# Designing an antibody against an archaeal sulfur carrier protein

A lysine stands out in this site, a positive charge among leucine, isoleucine and valine side chains. It belongs to the target, the molybdopterin synthase sulfur carrier subunit of Candidatus Hadarchaeia.

Target sequence: MKIKVTFYTRLKEFTGEAQTTVELEENGTVLDLMKKLAEKYGKPFEEYVLDPNQGIKPYIKVVAKAPATGEKLKDGSSVSILLDTDAFLKGRKEVEIYPIIGGG

The binder is an antibody Fv, made of the variable domains of a heavy chain (HC) and a light chain (LC).

Starting design: VH: EVQLQQSGPELVKPGASVKISCKASGYTFTIYNMNWMKQSPEKSLEWIGEIDPITGKTTDNQKFKAKATLTVDKSSSTAYMQLKSLTSEDSAVYYCARYDLLYWGQGTSVTVSS VL: DIVLTQSPASLAVSLGQRATISCRASESLHDEDFNLLQWYQQKPGQPPKVLIYAAFLLISGVPARFSGSGSGTDFSLNIHPVEEDDIAMYFCQQSRDFPLTFGGGTKLEIK

The predicted pose of the binder on its target:
């Protein structure tokens, strides 16, 4: 499956581009997506988004653009859904990746 | 499955100390800072502080700096909060939660009675 | 400290109608591209459960009838349609600055 990925804020400094497309297996997860992106963009990107113990850094948020199947607002408007590391990307066409770093 | 399991209820006398535990499972303990919150029956939630499980370094709410001490034991994937010099104002439910605040412990009730 | 003021303190809504809960911050919660405000639901005897992250991001598994809006200092949580399972306390919380702070809460009841 093909996933369109949009990068926000400092991620664009590591990628040099605002958007890309990644091919995943049909059972690909958010973590699988991040690993593919790390292969594409190299070490500086990898170190910013992944932990050496193979998790996504807590401040990295992966957001699906709704609706996926069954995820509709009553009024039909779009919903942005924050995905967990192990979430399957089946049925998604687009994701956005944000570094969201608060006071903590 | 991510789980934060807190120690059981505490009934203590004024002036005593209590140490609450928060055992993490289902994720790599060292990736996320651990947060602690206080909820009094008629008050909003209050943030006590957070601890970095790798370094043991804390960021503390100044309101609780003299009251609460945060520690971790990496080998058991457990965070601790010690509350000292307890008064009736410390009677509350205390929560641990991960940095992303998506996962909270079940809460630990502390009752300080004379 | 950033003060969060919720209104109303208590809200009674008929099933199927819209509930709107406001949260006003004493300082802007905007940081880069985001407003660092979360919304929580808490039922009696349970820990808070996050519904909305960064003002408008719906947490996976939360029903789409929950939505967040607002920016800067003024934020809203909307529930439409209200269902019986929505009877709870609702809190806003900011993560722009330490100390992290919470709103005073809003109790939602069904008429």

All structures and binding outcomes here are computed, not measured. Numbering is sequential along each chain, and residues without an HC or LC label belong to the target.

At the start, the framework residue LC Y53 lies against that lysine, K61, and against L82 and I100. CDR-L2 forms backbone hydrogen bonds with the target strand at S80 and L82, while CDR-L3 does the same with G103 in the glycine tail. CDR-L1 meets T9, Y98 and I100, and the HC covers a loop carrying D51, N53 and P58. Each step mutates the parent sequence, meaning the best design so far.

## The LC face, from the strands to the glycine tail

Step 1 combines LC D33E with LC Y53N and is predicted to diminish binding sharply. In the parent sequence, LC D33 of CDR-L1 touches T9, and LC Y53 spans K61, L82 and I100. The variant has no reliable pose, so its contacts are unknown. Trading a broad ring for a small amide plausibly costs nonpolar contact, but the two mutations cannot be separated.

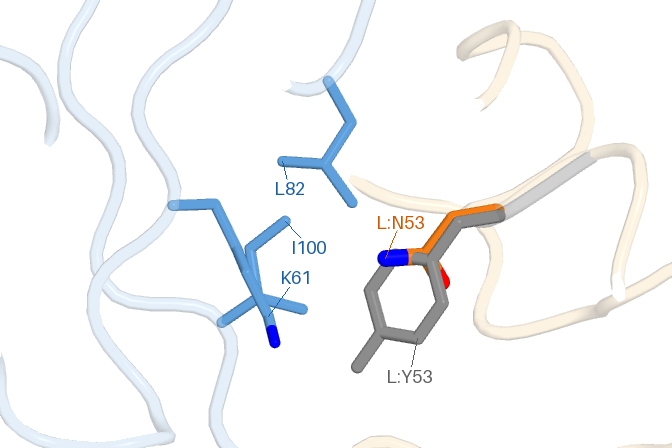
LC Y53N overlaid on the parent pose near K61, L82 and I100, with the old side chain gray, the new one orange and target residues blue. Dashes in these pictures mark polar contacts in a single prediction; a bond that most other predictions lack is treated as absent in the text.

Step 2, with LC F34Y, LC Y53R and LC L57W, underperforms in silico. LC Y34 keeps the phenylalanine's contacts with Y98 and I100, and LC W57 extends beyond V63 to K61, L82, Y98 and I100. LC R53 retains L82 and hydrogen-bonds to the G104 backbone, but puts a positive charge beside K61. CDR-L3 also loses its hydrogen bonds to G103, while HC Y99 gains one to G102. Repulsion and the altered hold on the tail may outweigh the added contacts.

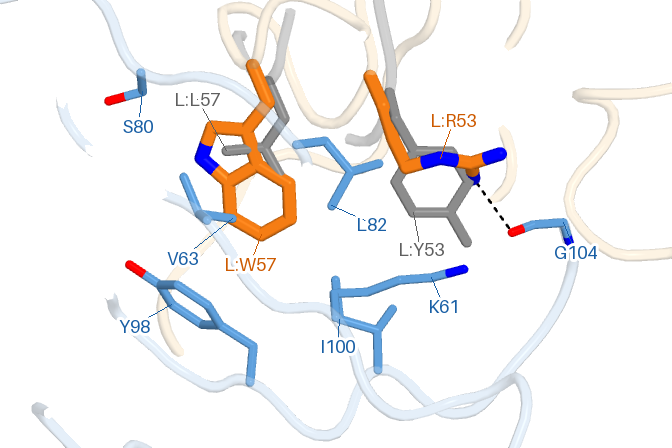
LC L57W and LC Y53R with target residues K61, V63, L82, Y98, I100 and G104.

In step 3, LC R96W makes the design far less likely to bind, by the model. The CDR-L3 arginine bonds to G103 through its backbone, which tryptophan could in principle do too. Yet no dependable complex emerges, and the contacts do not explain why.

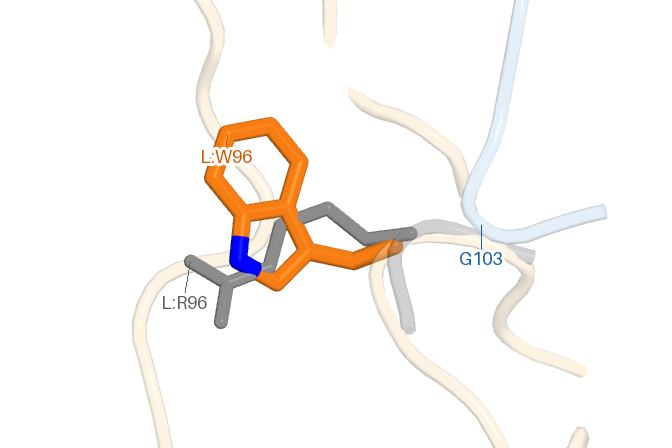
LC R96W overlaid on the parent pose beside target G103.

Step 4 tests LC Y53V alone, and it is predicted to be very harmful. The model can no longer place the antibody with confidence. Short, branched valine probably cannot cover K61, L82 and I100 as the tyrosine does.

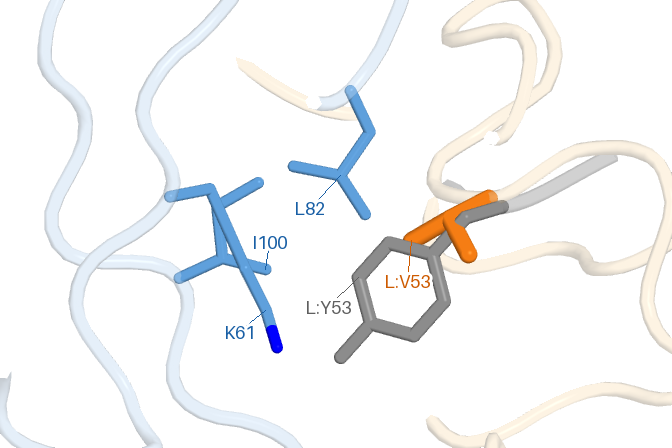
LC Y53V with target residues K61, L82 and I100.

Step 5 brings together LC D31E, LC L57F and LC L58W, which underperform badly in silico. In the parent sequence, LC D31 only grazes I101 and LC L57 rests on V63. LC L58 lies against V79 and I81 while its backbone pairs with S80 and L82. Bulkier rings might disturb that pairing, but the variant's pose is too uncertain to tell.

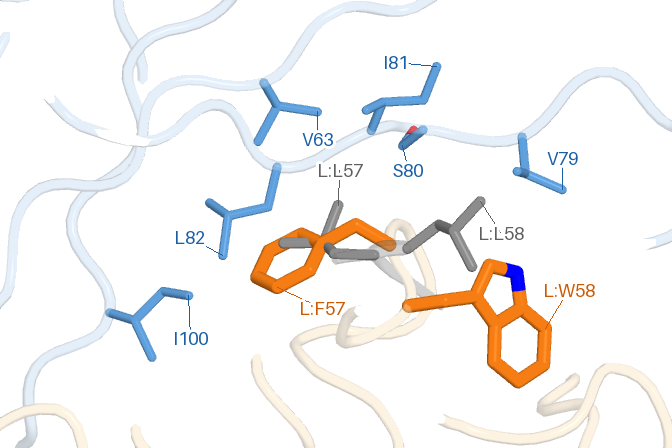
LC L58W and LC L57F near target V63, I100 and the stretch from V79 to L82.

## CDR-H2, at the margin of the site

Step 6 makes HC E50N, which is predicted to be harmless but no real help, and is not kept. Neither glutamate nor asparagine holds a consistent contact with the target. Elsewhere, LC Y53 loses touch with I100, suggesting that this contact alone does not account for the tyrosine's value.

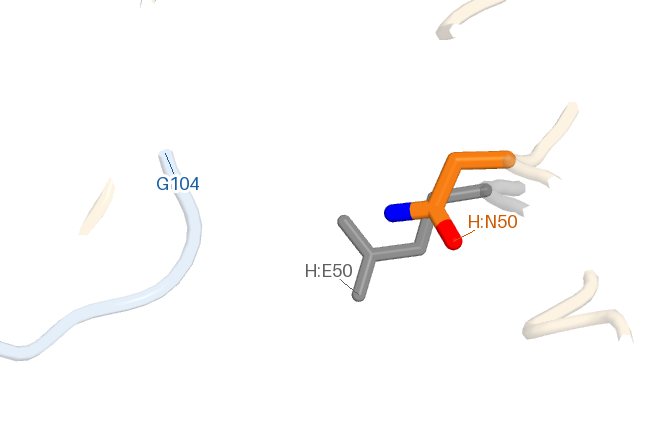
HC E50N shown with target G104.

## The surface around K61 and I100

In step 7, LC D33Y, LC F34Q and LC Y53N are together predicted to diminish binding severely. The rings that meet K61, L82, Y98 and I100 both become polar amides, and no trustworthy pose remains. A new tyrosine at the position facing T9 does not rescue the combination.

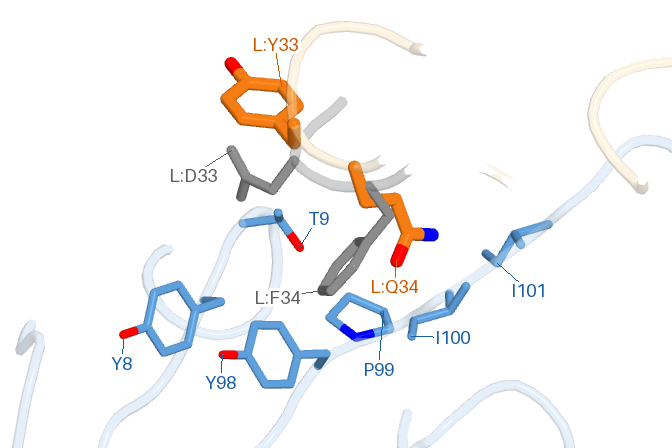
LC D33Y and LC F34Q overlaid on the parent pose near target Y8, T9, Y98 and I100.

Step 8 introduces HC I31L, LC Y53K and LC D97L, and the design is less likely to bind, by the model. HC L31 keeps D51 but loses P58, and LC L97 gives up the aspartate's faint contact with G103. LC K53 behaves like the earlier arginine, touching L82 and bonding to the G104 backbone while bringing like charge near K61. Again the CDR-L3 bonds to G103 vanish, which hints that a cation here rearranges the tail.

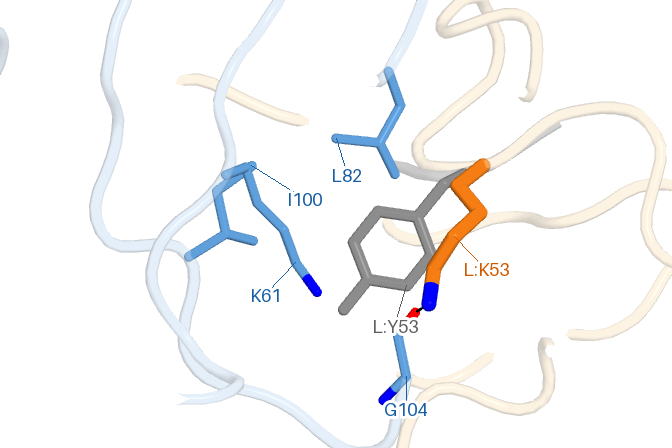
LC Y53K with target residues K61, L82, I100 and G104.

Step 9, LC Y53L alone, underperforms by a wide margin in silico. Leucine is hydrophobic and longer than valine, yet it too yields no settled pose. Hydrophobicity alone seems insufficient: a flat aromatic ring may be what fits between the aliphatic stem of K61 and its nonpolar neighbors.

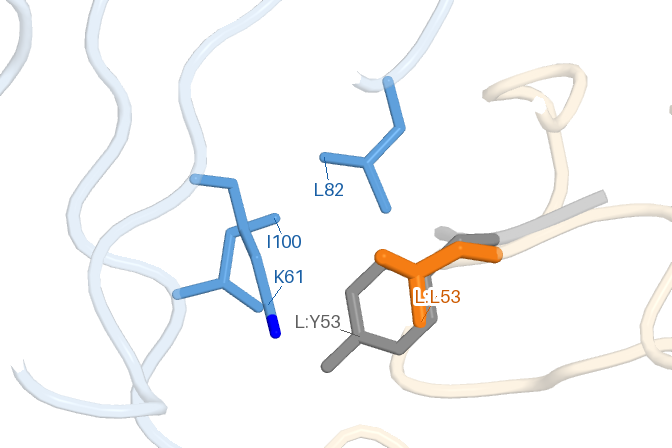
LC Y53L beside target K61, L82 and I100.

Step 10 isolates LC F34Q, which is predicted to be very harmful. The phenylalanine lies against Y98 and I100, whereas the glutamine variant cannot be placed reliably. A flexible polar amide is presumably a poor partner for these aromatic and aliphatic surfaces. The starting design remains the parent sequence.

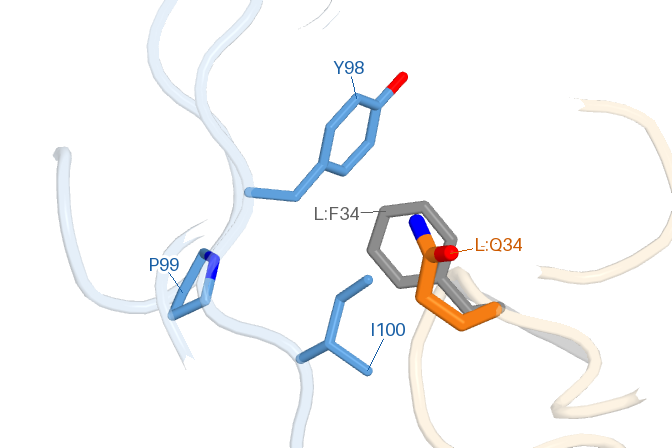
LC F34Q with target residues Y98, P99 and I100.

## CDR-H1 and the strand beside CDR-L2

Step 11 pairs HC T28Y with LC S60I and is predicted to boost binding. HC Y28 touches N53, as the threonine does. LC I60 preserves the serine's backbone hydrogen bond with L82 and adds contact with I81. Nonpolar packing on top of intact backbone pairing is a plausible cause, although neither mutation is tested alone. Both enter the parent sequence.

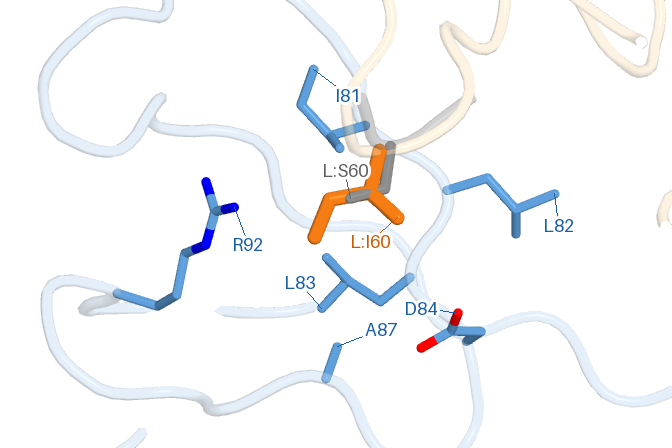
LC S60I near target I81, L82, L83, D84, A87 and R92.

## CDR-L1 and the neighboring framework

In step 12, LC D33L far outperforms the parent sequence in silico. Where the aspartate now only brushes T9, leucine nestles against Y8, T9 and Y98. Tyrosine rings offer a good surface to a nonpolar side chain, whereas a carboxylate is costly to strip of water, which probably explains the gain. LC P81 loses its contact with K74 along the way. The mutation is carried forward.

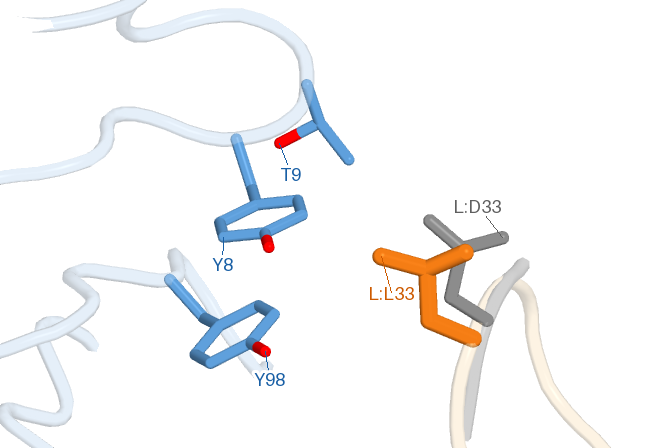
LC D33L with target residues Y8, T9 and Y98.

Step 13 makes LC Y53D and LC S95Q, leaving the design much less likely to bind, by the model. LC Q95 keeps the backbone bond to G103. LC D53 forms a salt bridge with K61 and still touches L82, but no longer reaches I100. Charge pairing apparently cannot replace the ring's broad coverage, though the glutamine may share the blame.

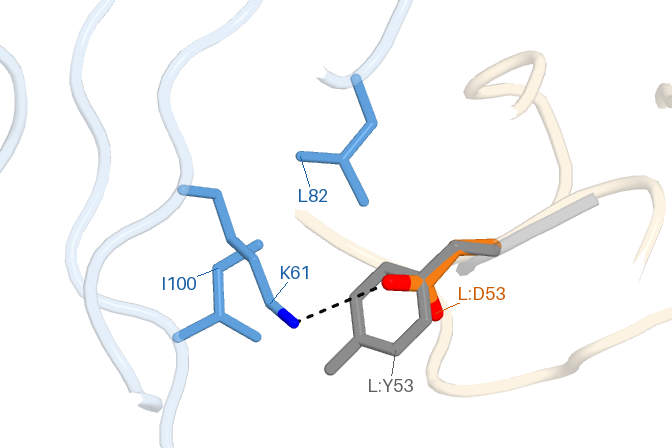
LC Y53D beside target K61, L82 and I100.

Step 14 combines HC Y28W, LC Y53M and LC D97Y, a set predicted to be strongly harmful. HC W28 stays on N53, and LC Y97 skims G103 and G104 just as the aspartate does. The clearest change is at LC M53, which holds L82 but loses K61 and I100. This again points toward the missing tyrosine without isolating it.

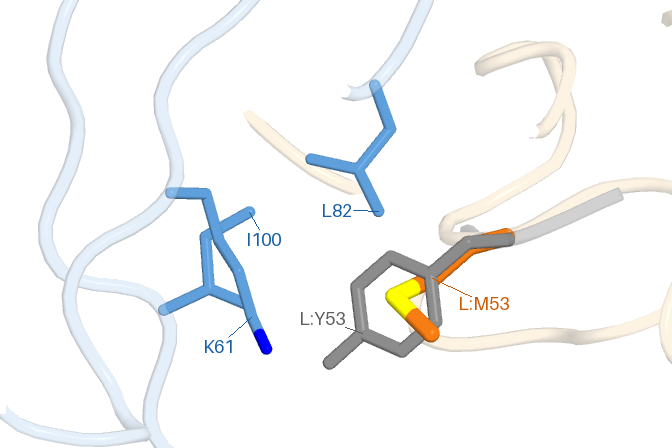
LC Y53M with target residues K61, L82 and I100.

In step 15, HC D100F, LC F34L and LC Y53H are predicted to diminish binding greatly. HC F100 in CDR-H3 leans on K61, which the aspartate hardly reaches, and HC Y99 and LC L100 gain contacts with the tail. However, LC L34 loses Y98 while keeping I100, and LC H53 loses I100 while keeping K61 and L82. The additions seem unable to offset shrinking both LC aromatics.

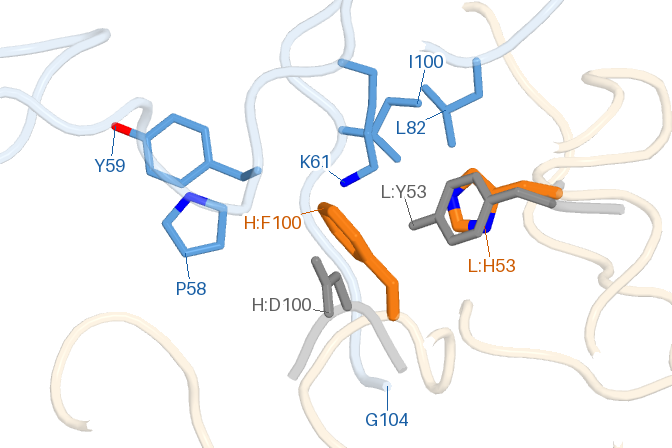
LC Y53H and HC D100F near target P58, Y59, K61, L82, I100 and G104.

Step 16 tries LC L33V, which underperforms in silico. Valine loses Y8 and only grazes T9 and Y98. Both side chains are nonpolar, so leucine's extra reach is the likely difference, and leucine stays in the parent sequence.

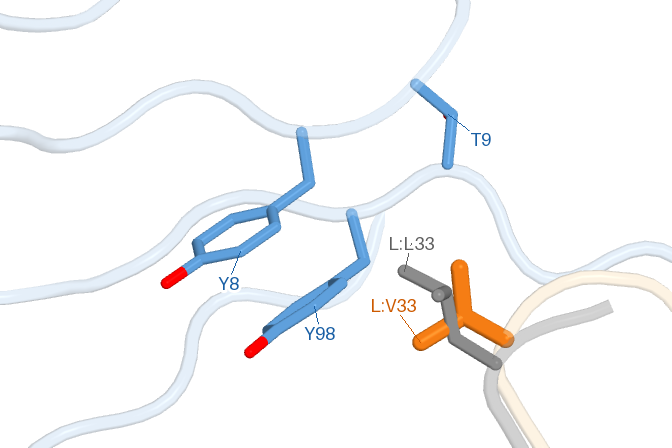
LC L33V beside target Y8, T9 and Y98.

## The D51 loop and the strand edge

Step 17 introduces HC I31S, HC L102H and LC F56S, which together are predicted to be helpful. In CDR-H1, HC S31 trades the isoleucine's packing against D51, G55 and P58 for a hydrogen bond to D51, a natural pairing of hydroxyl and carboxylate. HC H102 in CDR-H3 lightly touches L82, where the leucine has no lasting contact. LC S56 in CDR-L2 largely withdraws from S80, and LC A64 gains contact with K72. The new hydrogen bond may contribute, but no mutation can be credited alone. All three are kept.

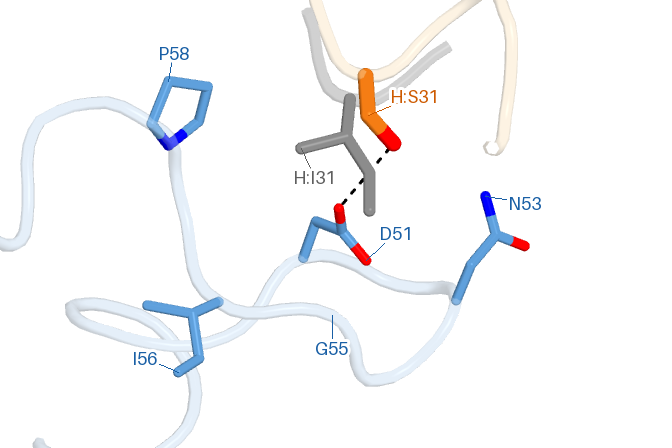
HC I31S with target residues D51, N53, G55, I56 and P58.

## The whole interface

The design from step 17 is the best overall. It carries HC T28Y, HC I31S, HC L102H, LC D33L, LC F56S and LC S60I, and it far outperforms the starting design in silico. Its interface is confidently predicted and includes a salt bridge between HC D100 and K61.

Final design: VH: EVQLQQSGPELVKPGASVKISCKASGYYFTSYNMNWMKQSPEKSLEWIGEIDPITGKTTDNQKFKAKATLTVDKSSSTAYMQLKSLTSEDSAVYYCARYDLHYWGQGTSVTVSS VL: DIVLTQSPASLAVSLGQRATISCRASESLHDELFNLLQWYQQKPGQPPKVLIYAASLLIIGVPARFSGSGSGTDFSLNIHPVEEDDIAMYFCQQSRDFPLTFGGGTKLEIK

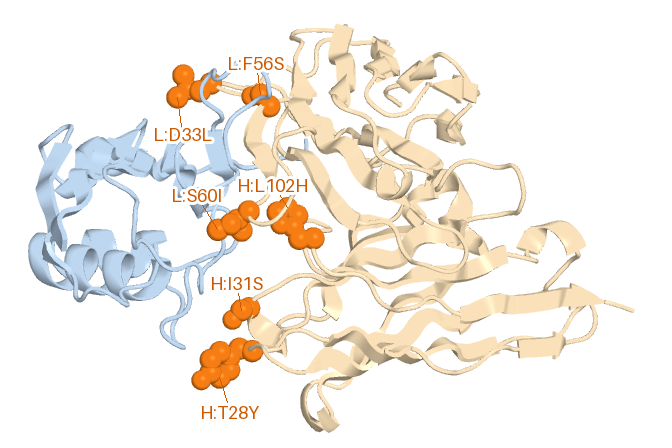
The final complex, with the target pale blue, the binder pale orange and side chains that differ from the start as orange spheres.

## What this target wants from a binder

The predictions favor an aromatic center, with tyrosine at LC 53 across K61, L82 and I100, and phenylalanine at LC 34 against Y98 and I100. Beside them, LC 33 does best with a nonpolar side chain long enough to reach Y8, T9 and Y98. Leucine there is the one improvement traced to a single mutation.

Backbone hydrogen bonds flank this center: LC L58 and LC I60 pair with the strand from S80 to L82 while laying aliphatic side chains on I81, and LC S95 and LC R96 hold G103. On the HC side, the favored design offers tyrosine at HC 28 to N53 and serine at HC 31 to D51, though these, like LC I60, are supported only in combination.

The predictions disfavor replacing LC Y53: aliphatic residues fare poorly alone, as does every combination with a polar or charged residue there, even one that forms a salt bridge with K61. They also argue against glutamine at LC 34, shortening LC L33, tryptophan at LC 96 and, less certainly, bulky rings at LC 57 and LC 58.